Engineer: The target is a bacterial DUF3253 domain-containing protein: MSDADDRIEIESITSPHHRQRVDRAKYMAMRDALLPVLPEAPPGITVAEAKAALLDHLSQDLFPGGEKAGWWLKAVQLDLEAKGIIARGNARPVRLYRCL

The starting binder is a nanobody: QVQLVESGGGLVQPGGSLRLSCAASGFIDYTFYEYPMGWFRQAPGQGLEAVAAISGLGDTTYYADSVKGRFTISRDNSKNTLYLQMNSLRAEDTAVYYCAAADLGLTLNRRDYEYWGQGTLVTVSS

Predicted complex (target, then binder):
Amino acid sequence: MSDADDRIEIESITSPHHRQRVDRAKYMAMRDALLPVLPEAPPGITVAEAKAALLDHLSQDLFPGGEKAGWWLKAVQLDLEAKGIIARGNARPVRLYRCL
Amino acid sequence: QVQLVESGGGLVQPGGSLRLSCAASGFIDYTFYEYPMGWFRQAPGQGLEAVAAISGLGDTTYYADSVKGRFTISRDNSKNTLYLQMNSLRAEDTAVYYCAAADLGLTLNRRDYEYWGQGTLVTVSS
Repeated sequence: MSDADDRIEIESITSPHHRQRVDRAKYMAMRDALLPVLPEAPPGITVAEAKAALLDHLSQDLFPGGEKAGWWLKAVQLDLEAKGIIARGNARPVRLYRCL
Repeated sequence: QVQLVESGGGLVQPGGSLRLSCAASGFIDYTFYEYPMGWFRQAPGQGLEAVAAISGLGDTTYYADSVKGRFTISRDNSKNTLYLQMNSLRAEDTAVYYCAAADLGLTLNRRDYEYWGQGTLVTVSS
């Protein structure tokens, strides 16, 4: 059994020199919940709006009662931004959208 | 912007104790518990040294070997406050102590810390 199959390496747009390995199942569940709720173009939606919208899609087995969903949303968001899959605008609060 | 403000520094004799606090504010996109936190220190003429780190929920902590058993990092997420209890203080603990908020991971690596306080001076002297 290899740790590589259970874990995924993530980046962060705000810490570009740092990489860490996180649980693959939780990462993918959050990614799969997040991407469908994001608009495909600017201006996007806020992090708070995205969090509220994705909760209906989030696995209760992996995130019972929504626990730690905020941290996992942050982790997935910053990784996807670093990889250019989603982007943020210049507004405060931050608004997110998909890059197609 | 997240702002971090340290307090509780001062002059203390060897063997004494101090408790540092770090008040966090300015959260917009994320909340306090979504930031792992750390304490760092810099002695006069020396580089920045990691002291301790704590996970966002407070359930996991790391310490530098030089402070293990003497210092305790903790947080109160209802008050947006980080603490460092420093016991059995020694002259080599004299430094400016900085509160910092990490991007994602529990870490002692300063590069992973996004927000920093201005520091509070702790002097341990007879």

How does it sit?

Analyst: Numbering sequentially along each chain, CDR1 residues I28, D29, Y30 and E34 meet the target around P93, V94, K51 and the helix bearing K74. In CDR2, L57 rests against target K68. In CDR3, L104 lies on target W71, K74, A75 and L78, while D103 and D112 hydrogen-bond to the target loop spanning S12 to H18. These structures, and every verdict on whether binding rises, falls or holds, are computed rather than measured.

Engineer: What does G105F in CDR3 do?

Analyst: It is predicted to improve binding and enters the parent sequence. Glycine only grazes target Q20, whereas phenylalanine lies against I10, H18 and Q20, probably covering unused surface. Binder Y30 also gains contact with target V47, and binder Y33 hydrogen-bonds to the target's E67 backbone.

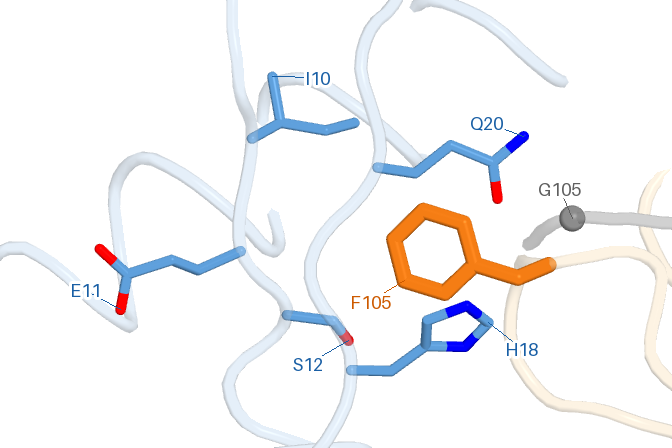
G105F near target I10, H18 and Q20, with the old side chain gray, the new orange and target residues blue. Dashes in these pictures mark polar contacts in a single prediction; the description keeps to bonds found in a majority of the models.

Engineer: And F105Y?

Analyst: Tyrosine is predicted to impair binding, so F105 stays. The ring keeps target H18 and Q20 but loses I10, and the new contacts of binder Y30 and Y33 disappear. A hydroxyl may sit poorly beside the nonpolar isoleucine.

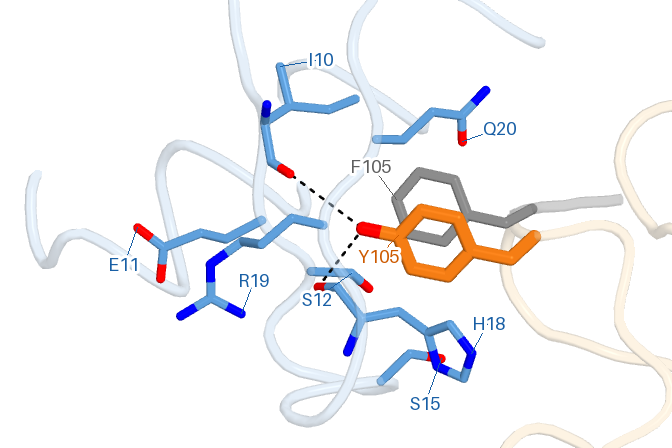
F105Y near target I10, H18 and Q20.

Engineer: What about F105Q?

Analyst: That is predicted to impair binding severely. No reliable pose emerges, so I can only infer that a flexible amide replaces the ring's packing poorly.

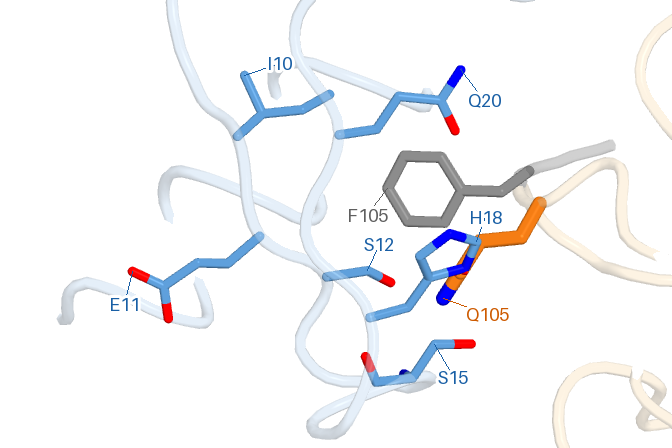
F105Q laid onto the parent's pose, near target I10, H18 and Q20.

Engineer: How does D103M, also in CDR3, fare?

Analyst: A large impairment of binding is predicted. Aspartate hydrogen-bonds to target S12, T14 and S15, hydroxyl-bearing residues that methionine probably cannot satisfy. The variant's own placement is uncertain.

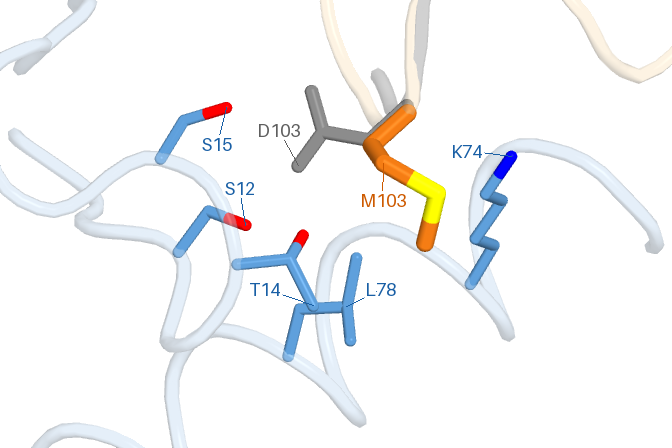
D103M laid onto the parent's pose, near target S12, T14 and S15.

Engineer: And D29W in CDR1?

Analyst: It is predicted to impair binding greatly. Aspartate touches target V94 and hydrogen-bonds to its backbone. Tryptophan may be too bulky there, though there is no dependable structure to show it.

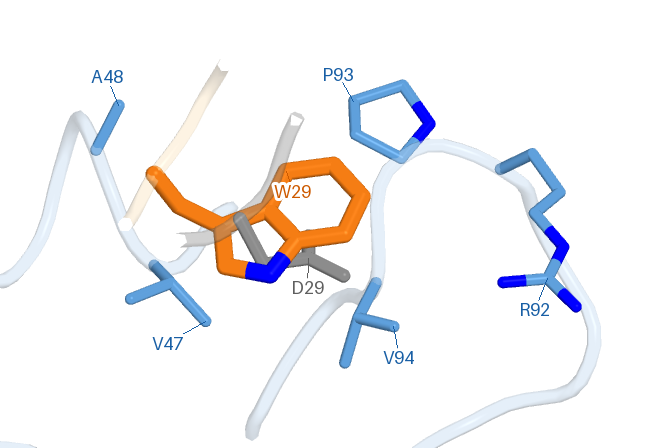
D29W near target V47, P93 and V94.

Engineer: What happens with E34D, in the same loop?

Analyst: In this parent sequence, it is predicted to impair binding sharply. Glutamate forms a salt bridge with target K51 and touches G70. The shorter acid might not reach the lysine, but its pose is too uncertain to tell.

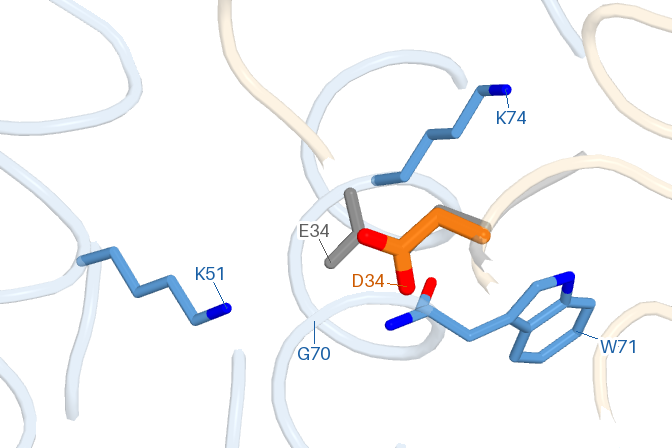
E34D laid onto the parent's pose, near target K51, G70 and W71.

Engineer: And Y30D nearby?

Analyst: This substitution is predicted to impair binding heavily, leaving no trustworthy pose. Tyrosine lies against target V47 and K74 and hydrogen-bonds to Q77. Aspartate likely lacks both the surface and the reach.

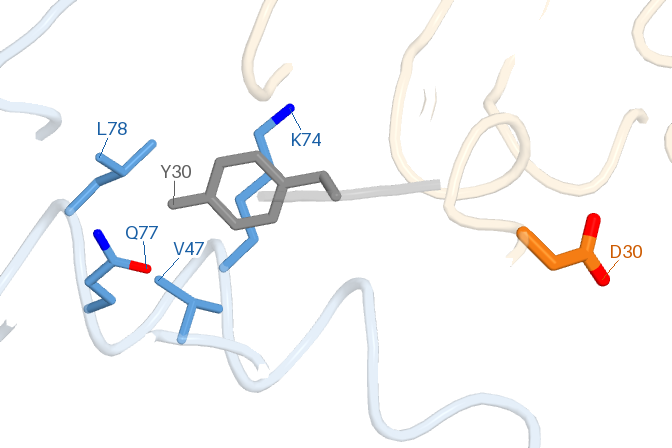
Y30D laid onto the parent's pose, near target V47, K74 and Q77.

Engineer: What about L57F in CDR2?

Analyst: Phenylalanine is predicted to improve binding and joins F105 in the parent sequence. Both side chains rest on target K68, but a flat ring may cover the lysine's hydrocarbon stem better. Binder D112 also settles against target H18, while binder Y33 loses its hydrogen bond.

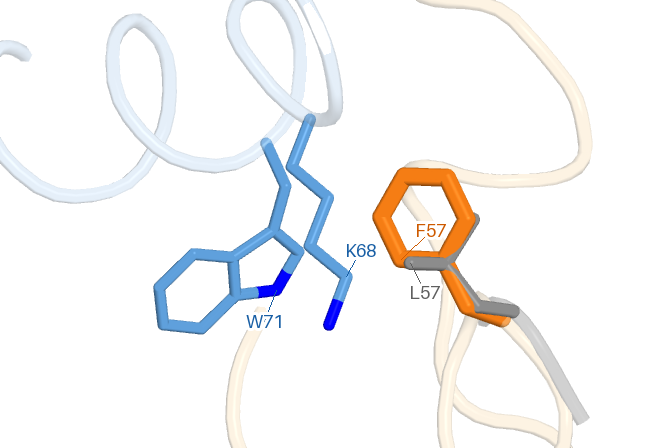
L57F near target K68 and W71.

Engineer: And F57V?

Analyst: Valine is predicted to impair binding strongly, so F57 stays. It still touches target K68, though binder D103 stops packing against target T14. All three residues tried here reach the lysine, suggesting that the extent of coverage matters.

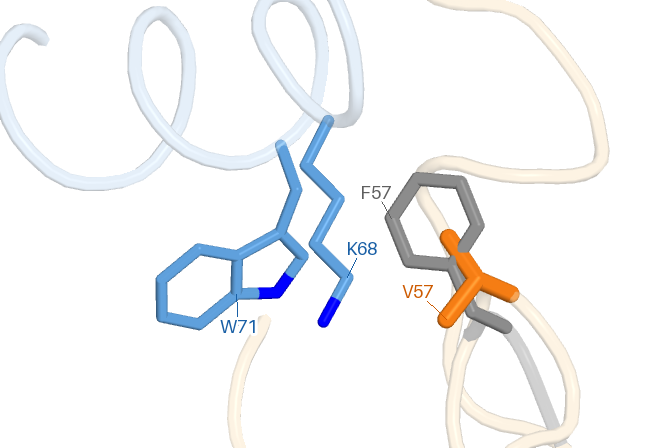
F57V near target K68 and W71.

Engineer: How does F105Q fare in this parent sequence?

Analyst: Again it is predicted to impair binding severely. This time there is a usable pose: phenylalanine touches target I10, S12, H18 and Q20, while glutamine keeps only H18. That supports a preference for a broad nonpolar ring.

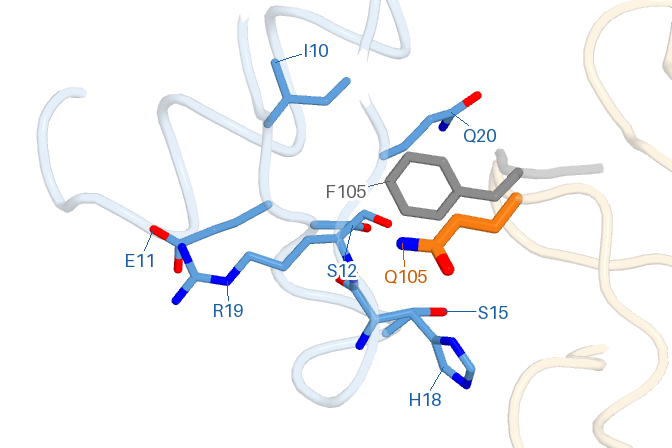
F105Q near target I10, S12, H18 and Q20.

Engineer: What does D29M do in CDR1?

Analyst: It is predicted to impair binding. Methionine touches target V47 as well as V94 but gives up the backbone hydrogen bond, and binder I28 leaves target P93. Added nonpolar contact apparently does not repay those losses.

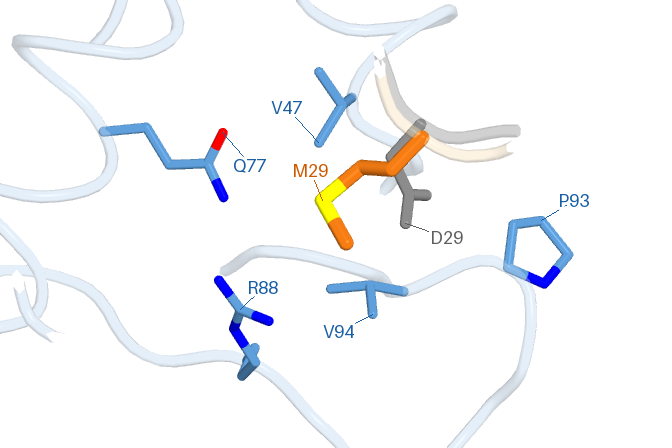
D29M near target V47, P93 and V94.

Engineer: And Y30N beside it?

Analyst: Asparagine is predicted to impair binding greatly, and the complex cannot be placed reliably. Since a neutral residue also fares badly, aspartate's charge was probably not the whole problem. Both lack the ring that meets target V47 and K74.

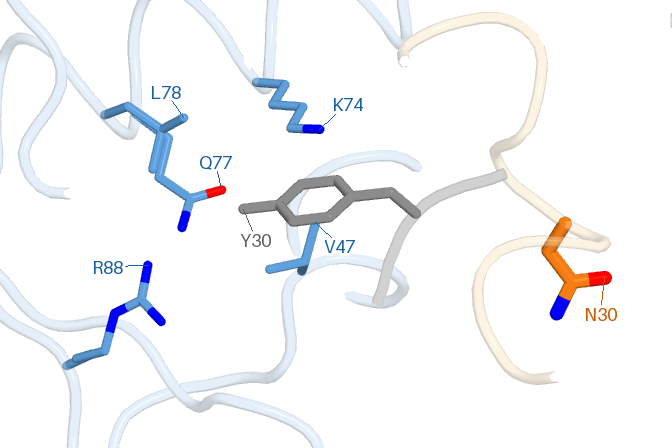
Y30N laid onto the parent's pose, near target V47, K74 and Q77.

Engineer: What about E114Q in CDR3?

Analyst: This one is predicted to improve binding and is carried forward. Glutamate scarcely reaches target T14, whereas glutamine rests against it and hydrogen-bonds to its backbone and to target S15. An amide can donate hydrogen bonds as well as accept them, which may suit this loop.

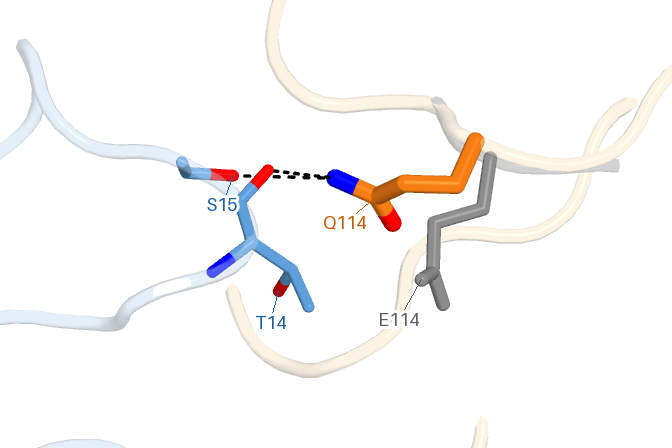
E114Q near target T14 and S15.

Engineer: And Y30D with Q114 present?

Analyst: It is still predicted to impair binding heavily, with no credible pose. The parent's tyrosine now packs against target Q77 as well as V47 and K74, a span aspartate is unlikely to cover.

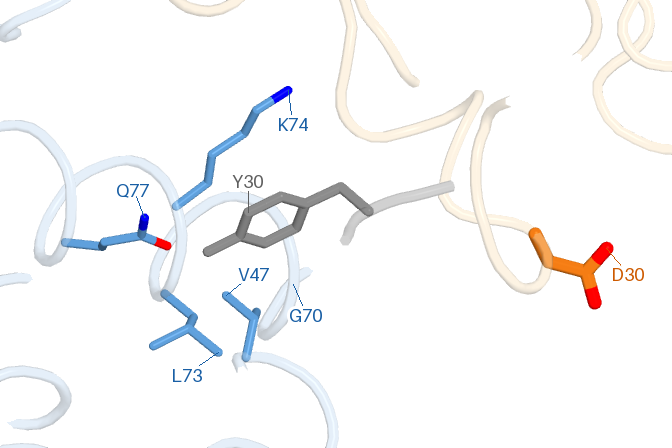
Y30D laid onto the parent's pose, near target V47, K74 and Q77.

Engineer: How does the trial of A102F in CDR3 go?

Analyst: A large impairment of binding is predicted. Alanine only brushes target K74. Phenylalanine reaches target S15, but binder D112 loses its hydrogen bond and packing with target H18, and binder F105 trades target S12 for W71. The bulk seems to displace neighbouring contacts.

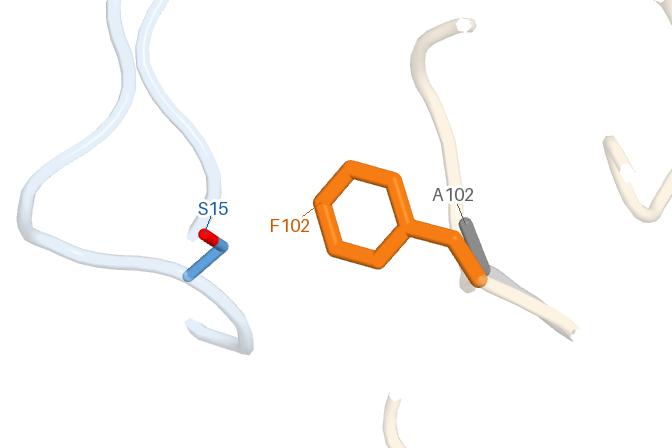
A102F near target S15.

Engineer: What does E34D do in the current parent sequence?

Analyst: Here it is predicted to improve binding, and it is kept. Aspartate gives up the salt bridge to target K51 but keeps G70 and K74 and hydrogen-bonds to the W71 backbone. Binder Y30 also reaches target G70, so the shorter acid may let CDR1 sit closer to the helix. Since the earlier E34D trial, the parent has acquired L57F and E114Q, and neither can be singled out for the reversal.

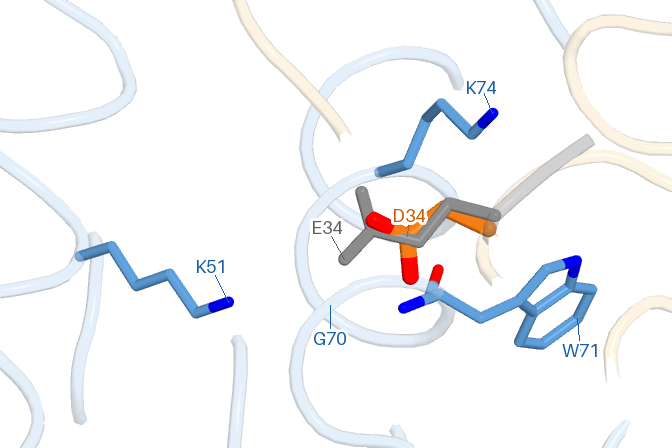
E34D near target K51, G70, W71 and K74.

Engineer: And A102Q in CDR3?

Analyst: Glutamine is predicted to impair binding sharply. Neither it nor alanine holds a steady target contact, yet binder D112 loses hydrogen bonds to target S15 and H18. As with phenylalanine, a larger residue may distort CDR3.

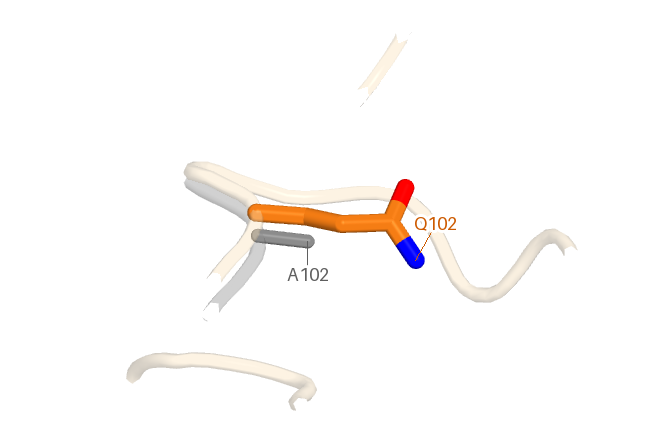
A102Q, with no target residue close enough to be drawn.

Engineer: What about D34N in CDR1?

Analyst: It is predicted to impair binding, so D34 stays. Asparagine retains its backbone hydrogen bond to target K74 but loses G70 and W71. Binder Y30 also leaves target G70, and binder D112 loses its bond to target S15. A carboxylate may suit the backbone at this end of the helix better than an amide.

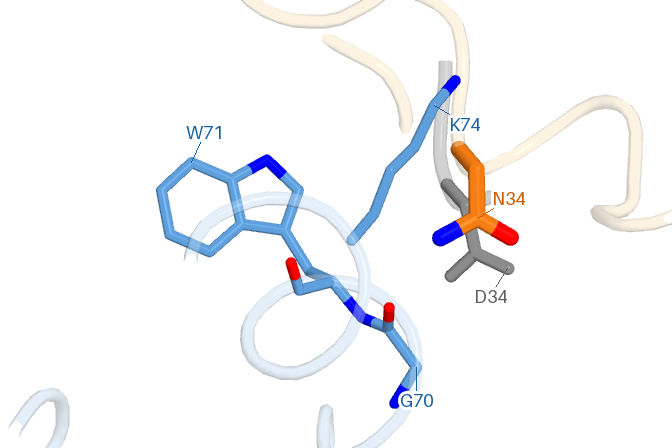
D34N near target G70, W71 and K74.

Engineer: And Y35W next to it?

Analyst: Tryptophan is predicted to impair binding greatly. It lies against target K74, which tyrosine only skims, and binder D103 and L104 gain contacts too. Binder Y30 loses target G70 and binder D112 its bond to target S15, but the contacts do not explain so large a drop.

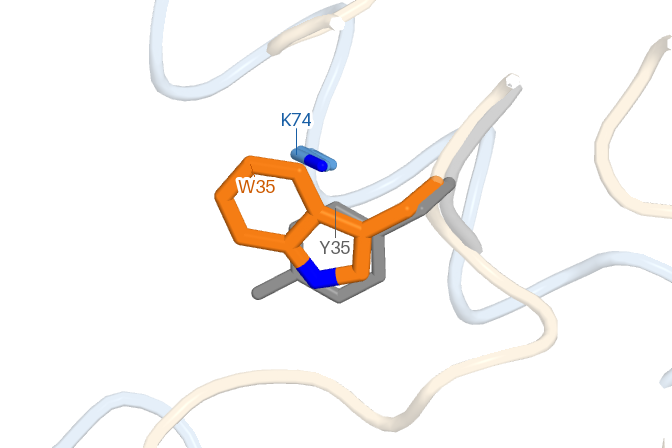
Y35W near target K74.

Engineer: Which design is best overall?

Analyst: The one carrying E34D, L57F, G105F and E114Q, which together are predicted to improve binding greatly over the start, with a confidently modelled interface: QVQLVESGGGLVQPGGSLRLSCAASGFIDYTFYDYPMGWFRQAPGQGLEAVAAISGFGDTTYYADSVKGRFTISRDNSKNTLYLQMNSLRAEDTAVYYCAAADLFLTLNRRDYQYWGQGTLVTVSS

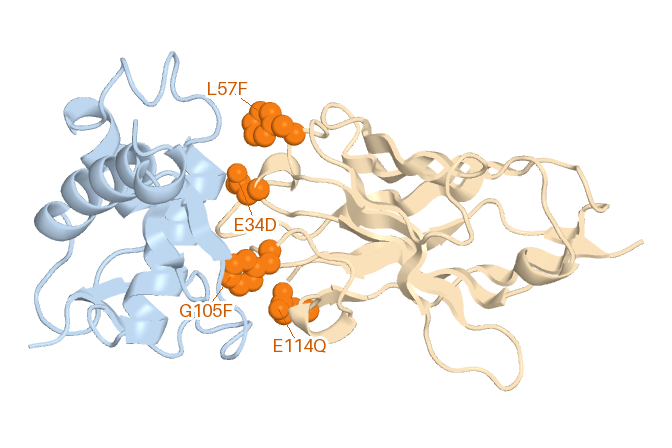
The final complex, with the target pale blue, the binder pale orange and side chains that differ from the start as orange spheres.

Engineer: What does this target want from a binder?

Analyst: The predictions favor aromatic rings at three binder positions: F105 against target I10, H18 and Q20, F57 on target K68, and Y30 between target V47 and the K74 helix. Binder L104 also lies on that helix, though it was never varied.

Around these, they favor well-fitted polar groups. Binder D29 serves the target's V94 backbone, and binder D103, D112 and Q114 serve the target loop bearing T14, S15 and H18. Binder position 34 suits an acid, with aspartate preferred only in the background containing F57 and Q114.

They disfavor small polar residues at binder position 30, polar groups at 105, valine at 57, hydrophobic replacements for D29 or D103, and added bulk at 102 or 35, even where that bulk makes a new contact.